Mutating an antibody Fv against a DUF4174 protein

An asparagine, with an amide that can both give and accept hydrogen bonds, sits one place from the end of the target, a DUF4174 domain-containing protein from Psychromonas. It belongs to a short polar tail that forms the binding site together with nearby helices.

Target sequence: MQYILLLLVMLTTTSCEAQAENLNNISELMWKNRVILLLSSDDDKRNQQLFAKYKEAVIDRDLVWFIVQDTQVISNYQGGISMQFVERTKDTFPLNKYRVLLIGKDGGIKLRAQQLDITELISTIDSMPMRQQEMLQQND

Starting heavy and light variable domains: VH: QVQLVQSGAEVKKPGASVKVSCKASGYILSDPGIHWVRQAPGQRPEWMGWIALTVDRTKYSQKFQDRVNLTRDTSASTVFMELINLRFEDTAIYYCIRQKKLGPWGQGTLVTVSS VL: EIVLTQSPLSLPVTLGQPASISCRSSQDLSKLKNKNSLNWFQQRPGQSPRRLIYKISNRASGVPDRFSGSGSGTDFTLRISRVEAEDIGVYYCMQSSELPYTFGQGTRLEIK

Folding the sequences together gives this model.
């Protein structure tokens, strides 16, 4: 009488799952992305159309944009965004004073404006030392 | 779609200079830059330099840095390669190359240096 | 400066048969800051080069799947699984890991 031992192998699926954790804070994007924060306004549709028109420029600069509403955001971020994200962002960044903020990969505010200007945004990013190092390596 | 169109072939004497233009069409306003490469007859391609499109920055191969100058006219979507003090060994096809994806290449500009 | 050495320099083939081209780097491309930036280019007769492969093994957009790249470190290979008439031309490996960017000598693919 041969007993076949059924070995219950718990397969961890961590290597097979590409689930993004919910984004809780802008700081989680440090050293990965540049961030542009826009306080929600009557310009929201215009600004989304500008980001769509310049989609390649946004991707090339590792830009994640957020239009910050009262409790939600509109964004090009590909993952989930936590319910606390808006409050934490408004607590950290002076969006009431400057309705448009550019945050570098180092977490510092690089541009403060009242309206989105795509040309000014690109020019500001491309003049930064880290961006200039990236530009020469962008052959792919 | 991006296209790069270069100026026509040139015949030059030793000691002269040449200025090759490369006009871009399509989406290039936010691209990082343009590479320049030359290919002498029967030889491998040779990288000469790079020019940024959004800021005033260039990089040159050490071999060419004393003789090559890369410039741009952003209003005309055009970059230029100037090579001075031409020698017989500068006879080659000169290419501009969109940096992003290393392509497309321009159609090439034959520069012939002959006495 | 990184030297790339291709072999063979001339590769006569029969249509429908496989072809392989070797590229050897004088330096380990995995140890450079812009790691593993080994490209393959095709130059058809009378045309400008076009990129086939980037980062060792990634096919560029529009490149047929009969083209593949492999290798690591200092040794790289371009493979064509079944050669077609349109594949005739010169093939170059090229490194963009470190300035100055450098090319191999080229491999001329010809019909027997």

All structures and outcomes here are computed, so they forecast binding without measuring it. Numbering runs sequentially along each chain and follows no antibody scheme. Antibody residues are marked heavy or light, and unmarked residues belong to the target. Each trial mutates the parent, the best design so far.

Trial 1 makes heavy W50V in CDR-H2, and the modelled interaction gets far weaker. The parent's tryptophan lies against Met135 and Leu136, a hydrophobic pair just before the tail. Valine is probably too short to cover them, although the variant cannot be placed reliably on the target. Tryptophan stays.

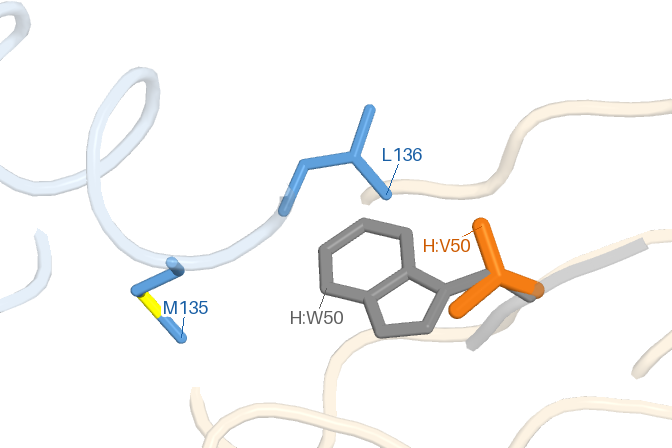
Heavy W50V is laid onto the parent's pose, with the old side chain gray, the new one orange and target residues Met135 and Leu136 blue. In every panel, a dashed line is a polar contact in that particular model; some don't hold up in repeat predictions, and the text doesn't count them.

Trial 2, light Y101L in CDR-L3, ranks about level with the parent. Tyrosine hydrogen-bonds to Asn139 and the Leu136 backbone, whereas leucine makes no lasting contact. CDR-H3 also loses backbone bonds to Asn139, but light Arg51, light Ser96 and heavy Lys101 gain contacts with the tail, which may compensate. The mutation is not kept.

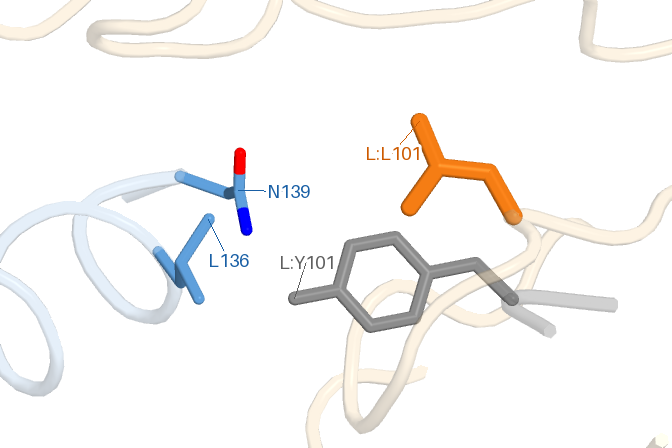
Light Y101L is shown with target Leu136 and Asn139.

In trial 3, heavy P32Y in CDR-H1 decreases predicted affinity. Proline rests on Met135, while the tyrosine variant has no dependable binding geometry. The aromatic ring may fit this space poorly, but no contacts are available to confirm that. The parent is unchanged.

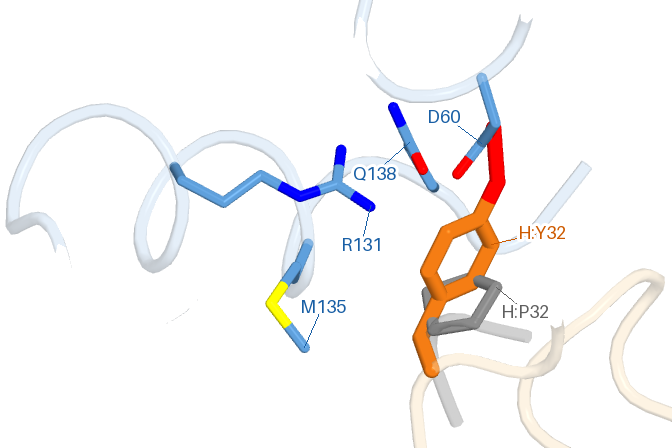
Heavy P32Y is shown among target Asp60, Arg131, Met135 and Gln138.

Trial 4 introduces heavy K59I in CDR-H2, which is predicted to be harmless. Both side chains lean on Leu136. This suggests that the contact uses the hydrocarbon part of lysine, which isoleucine can replace, and has little need of its charge. With nothing gained, lysine remains.

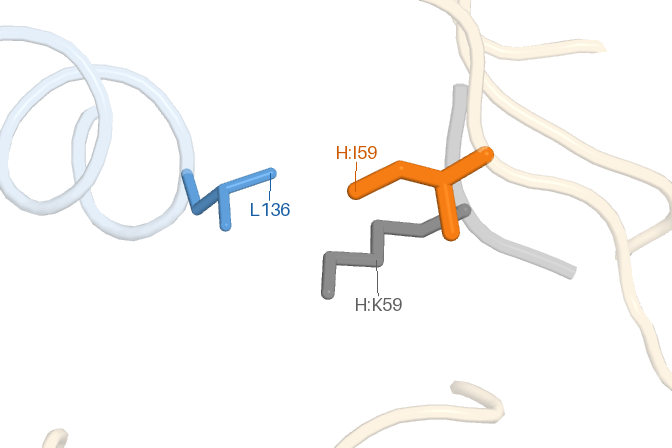
Heavy K59I appears beside target Leu136.

Trial 5, heavy V55P in CDR-H2, ranks far lower and is discarded. Valine sits against Asp126 on a target helix, and the proline variant finds no convincing placement. Proline restricts the backbone and removes its amide hydrogen, so it may distort the loop that meets this helix.

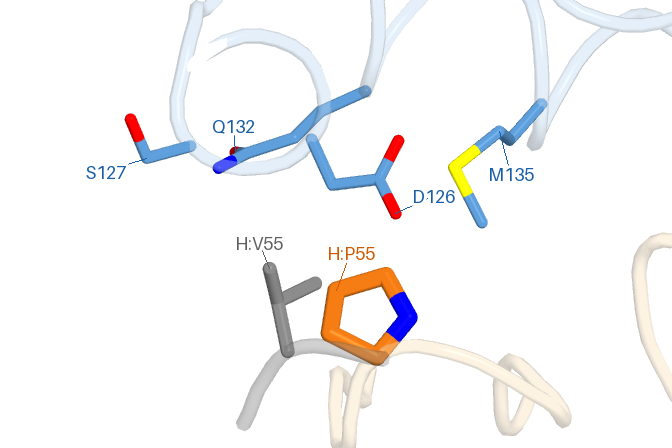
Heavy V55P is drawn with target Asp126, Ser127, Gln132 and Met135.

Trial 6 combines heavy S30D/V55Q with light Y101S, and predicted affinity decreases sharply. In the parent, heavy Ser30 of CDR-H1 touches Ala57 and bonds through its backbone to Arg61, heavy Val55 meets Asp126, and light Tyr101 bonds to Leu136 and Asn139. The variant's placement is too uncertain to reveal new contacts, and no single mutation can be blamed. None is kept.

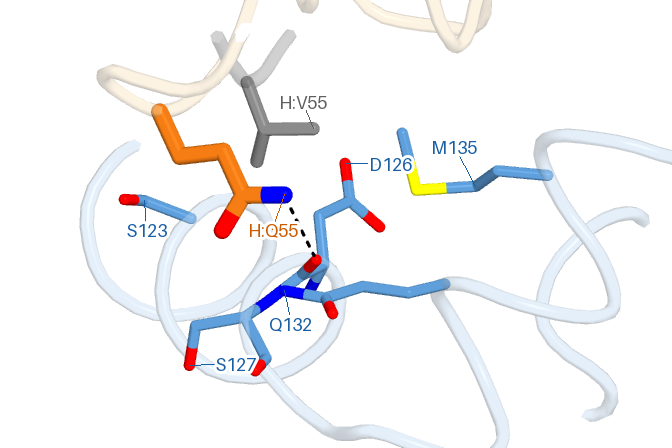
Heavy V55Q is shown with target Ser123, Asp126, Ser127, Gln132 and Met135.

Trial 7 pairs heavy S30D/V55S with light Y101L, and the modelled interaction again gets much weaker. The same parent contacts are at stake, and no reliable complex emerges. Since light Y101L alone is harmless, suspicion falls on the heavy mutations or the combination. Aspartate may be unwelcome near the acidic Glu56 and Asp60, and serine offers less packing surface than valine. The parent stands.

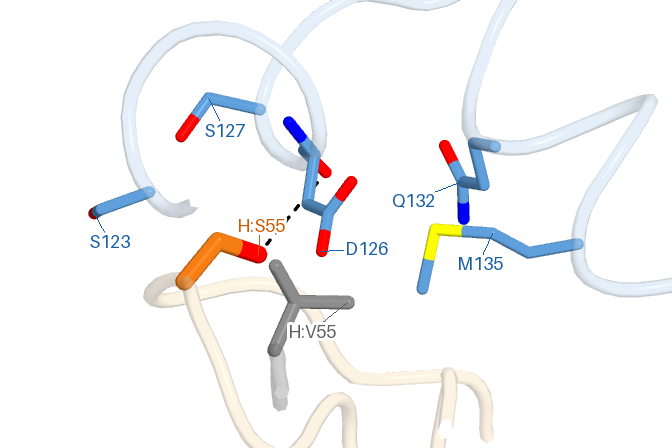
Heavy V55S is shown with target Ser123, Asp126, Ser127, Gln132 and Met135.

In trial 8, light N34H in CDR-L1 leaves predicted affinity about the same. Histidine preserves asparagine's contact with Gln137 and adds a hydrogen bond to it, while heavy Pro32 reaches Gln138 and heavy Thr54 reaches Ile122. The additions bring no evident benefit, perhaps partly because the new bond only replaces one to water. Asparagine is retained.

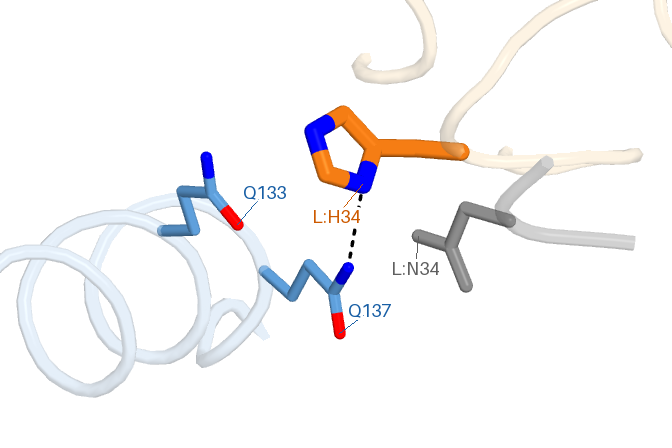
Light N34H appears with target Gln133 and Gln137.

Trial 9 makes heavy R57F in CDR-H2, and the modelled interaction gets stronger. Arginine lies along Gln132 and hydrogen-bonds to its backbone. Phenylalanine gives up that bond but touches both Gln132 and Leu136, and its nonpolar ring plausibly suits the leucine better. Nearby, heavy Thr54 gains contact with Ile122 and heavy Val55 with Ser123. This variant becomes the parent.

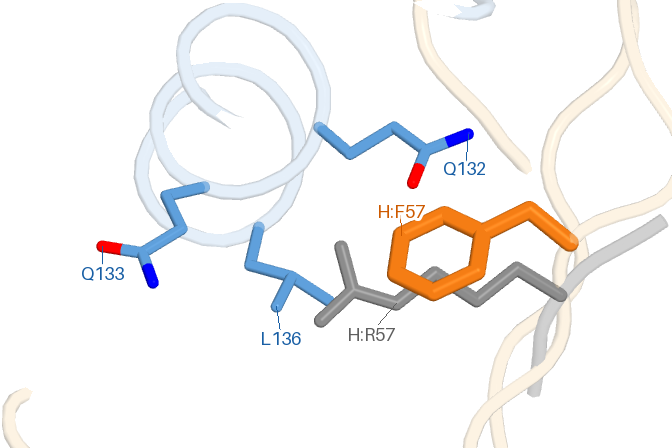
Heavy R57F is drawn with target Gln132, Gln133 and Leu136.

Trial 10, heavy V55R, is predicted to be very harmful. Valine contacts Ser123 and Asp126, whereas arginine contacts Asp126 and Ser127 without forming a salt bridge. Heavy Phe57 loses Leu136, and heavy Lys100 loses its salt bridges to Glu56 and Asp60. The long side chain seems to displace the antibody, so a nearby acid is no guarantee that a positive charge will help. Valine stays.

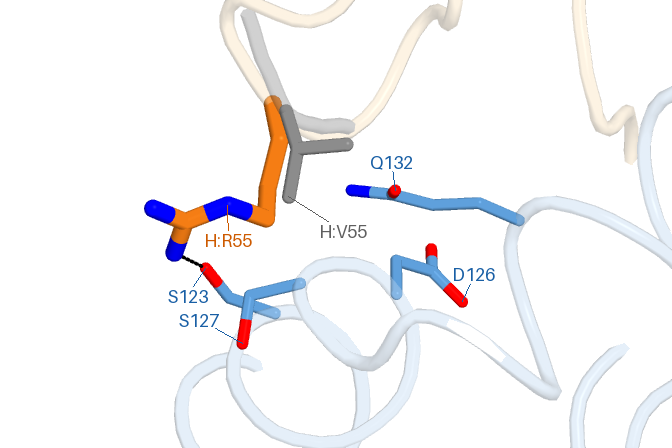
Heavy V55R is shown with target Ser123, Asp126, Ser127 and Gln132.

Trial 11 reverses a charge in CDR-H3 with heavy K101E, and the ranking hardly moves. Lysine and glutamate make the same backbone-to-backbone hydrogen bond with Asn139. That bond does not involve the side chain, which probably explains the tolerance. The mutation is not carried forward.

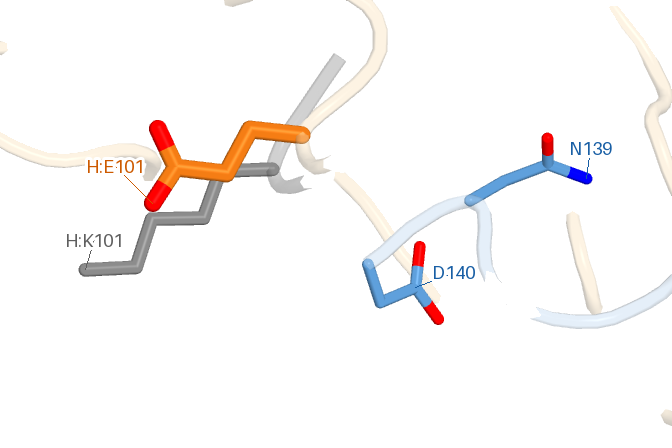
Heavy K101E appears beside target Asn139 and Asp140.

In trial 12, light Y101W proves neutral in the prediction. Tryptophan loses tyrosine's hydrogen bonds to Leu136 and Asn139 and only grazes the latter. Heavy His35 and heavy Leu102 also lose bonds to Asn139, while the backbone of light Ser96 gains one. As with leucine here, the tail appears able to change partners at little cost. Tyrosine remains.

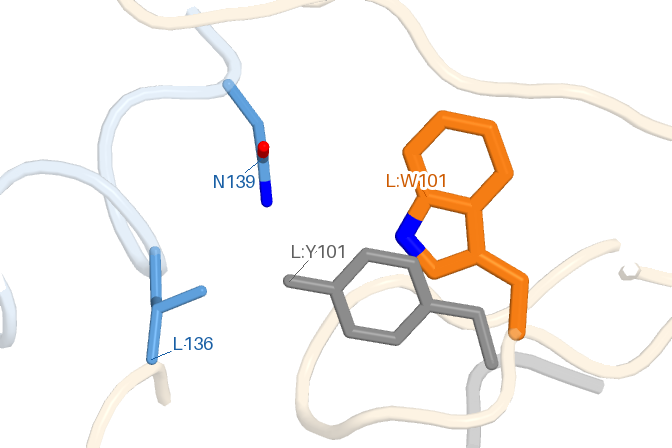
Light Y101W is drawn with target Leu136 and Asn139.

Trial 13 makes heavy S30G, and predicted affinity increases. In this parent, serine rests on Ala57. Glycine instead makes a backbone hydrogen bond to Arg61, a bond also present in the starting design, while heavy Pro32 eases away from Met135. Glycine's flexibility may let CDR-H1 settle more comfortably against the helix. The mutation joins the parent.

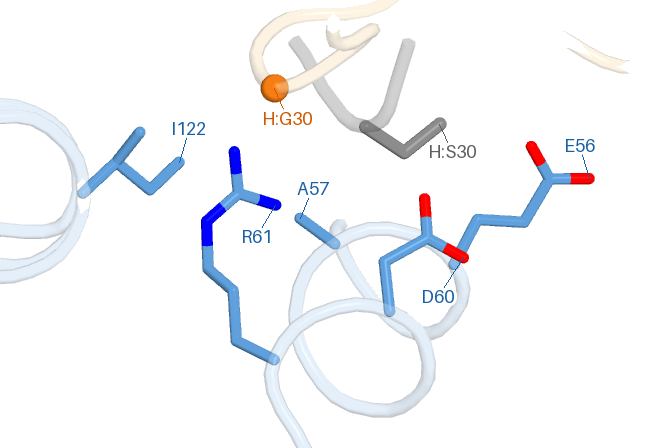
Heavy S30G is shown among target Glu56, Ala57, Asp60, Arg61 and Ile122.

Trial 14, heavy P32R/K100R with light S96T, ranks higher. Where proline only brushes Met135 and Gln138, heavy Arg32 forms a salt bridge with Asp60, lies against Gln138 and bonds to the backbones of Gln138 and Asp140. Heavy Arg100 in CDR-H3 keeps lysine's salt bridges to Glu56 and Asp60 and adds packing against Glu56. Light Thr96 in CDR-L3, like serine, scarcely reaches Asn139. A better match to the acidic patch is a likely explanation, but no mutation is tested alone. All three are carried forward.

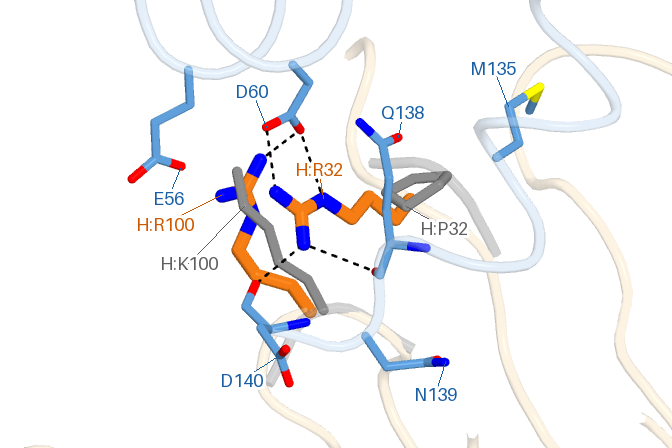
Heavy P32R/K100R is drawn with target Glu56, Asp60, Met135, Gln138, Asn139 and Asp140.

With heavy R32P/V55S/F57L in trial 15, the modelled interaction gets weaker. Restoring proline removes the arginine's salt bridge to Asp60 and its bonds to the tail. Serine still meets Asp126 and leucine still meets Gln132, as their predecessors do. The lost arginine contacts are the most visible cause, though the two smaller side chains may contribute. The parent is retained.

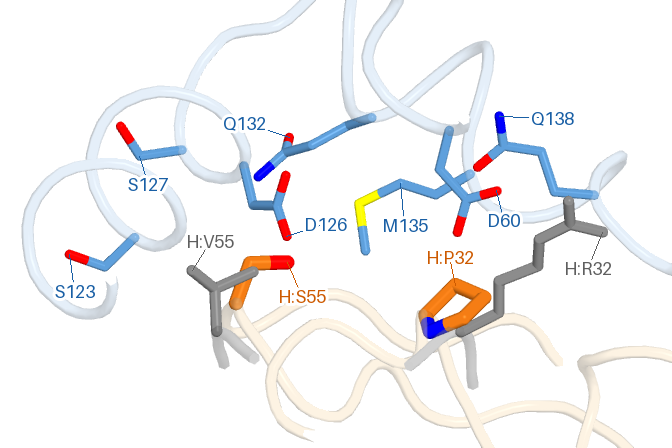
Heavy R32P/V55S is shown with target Asp60, Ser123, Asp126, Ser127, Gln132, Met135 and Gln138.

Trial 16, heavy G103N in CDR-H3, is predicted to be helpful. Neither residue touches the target consistently, so direct contacts do not explain the gain. Elsewhere, heavy Arg32 trades Gln138 for Met135 and the Glu134 backbone, also approaching the like-charged Arg131, and heavy Leu29 leaves Thr119. Replacing glycine may act indirectly by reshaping the loop. The variant becomes the parent.

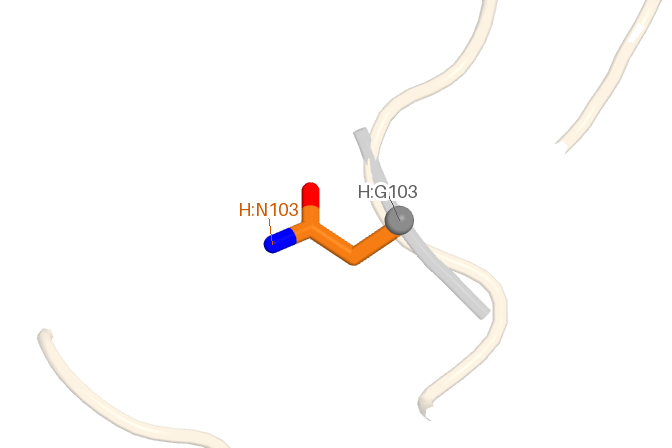
Heavy G103N is shown with no target residue near enough to draw.

In trial 17, light S37G in CDR-L1 leaves the modelled interaction essentially unchanged. Serine only skims Gln138, and glycine makes no persistent contact, so there is probably little to lose locally. Heavy Val55 also loses touch with Ser123, without evident cost. Serine stays.

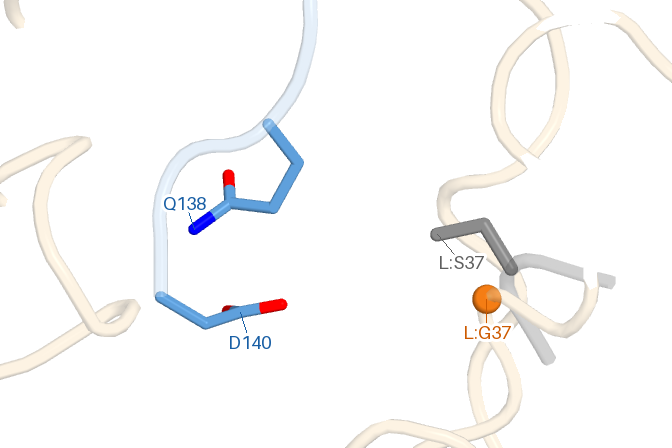
Light S37G appears with target Gln138 and Asp140.

The best design overall is that of trial 16, carrying heavy S30G/P32R/R57F/K100R/G103N and light S96T. It ranks far higher than the starting design, and its interface is predicted with confidence.

Final sequences: VH: QVQLVQSGAEVKKPGASVKVSCKASGYILGDRGIHWVRQAPGQRPEWMGWIALTVDFTKYSQKFQDRVNLTRDTSASTVFMELINLRFEDTAIYYCIRQRKLNPWGQGTLVTVSS VL: EIVLTQSPLSLPVTLGQPASISCRSSQDLSKLKNKNSLNWFQQRPGQSPRRLIYKISNRASGVPDRFSGSGSGTDFTLRISRVEAEDIGVYYCMQTSELPYTFGQGTRLEIK

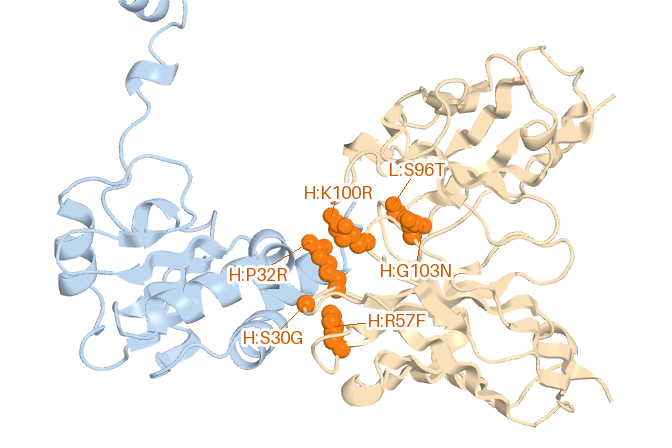
The whole final complex has the target in pale blue, the antibody in pale orange and the side chains that differ from the start as orange spheres.

Against this target, the predictions favor broad nonpolar cover for Met135 and Leu136, supplied by heavy Trp50 and extended by heavy Phe57, with either lysine or isoleucine at heavy 59. Beside Ser123 and Asp126 they favor compact valine at heavy 55, next to the hydrogen bond from heavy Thr54 to Asp126. Near the acidic helix they favor glycine at heavy 30, bonded through its backbone to Arg61, and arginines at heavy 32 and 100, though these two are supported only as part of a group. In the final model, heavy Arg32 holds the salt bridge to Asp60, while heavy Arg100 lies against Asn139. Asparagine at heavy 103 seems to help from outside the contact surface.

The tail is held largely by polar partners, including heavy Gln99, the backbone of heavy Lys101 and light Arg51, and it tolerates the substitutions tried singly at heavy 101 and light 34, 37 and 101. The changes to avoid, as modelled, are shrinking heavy Trp50 to valine, placing proline or arginine at heavy 55, placing tyrosine at heavy 32, and combining aspartate at heavy 30 with a polar residue at heavy 55.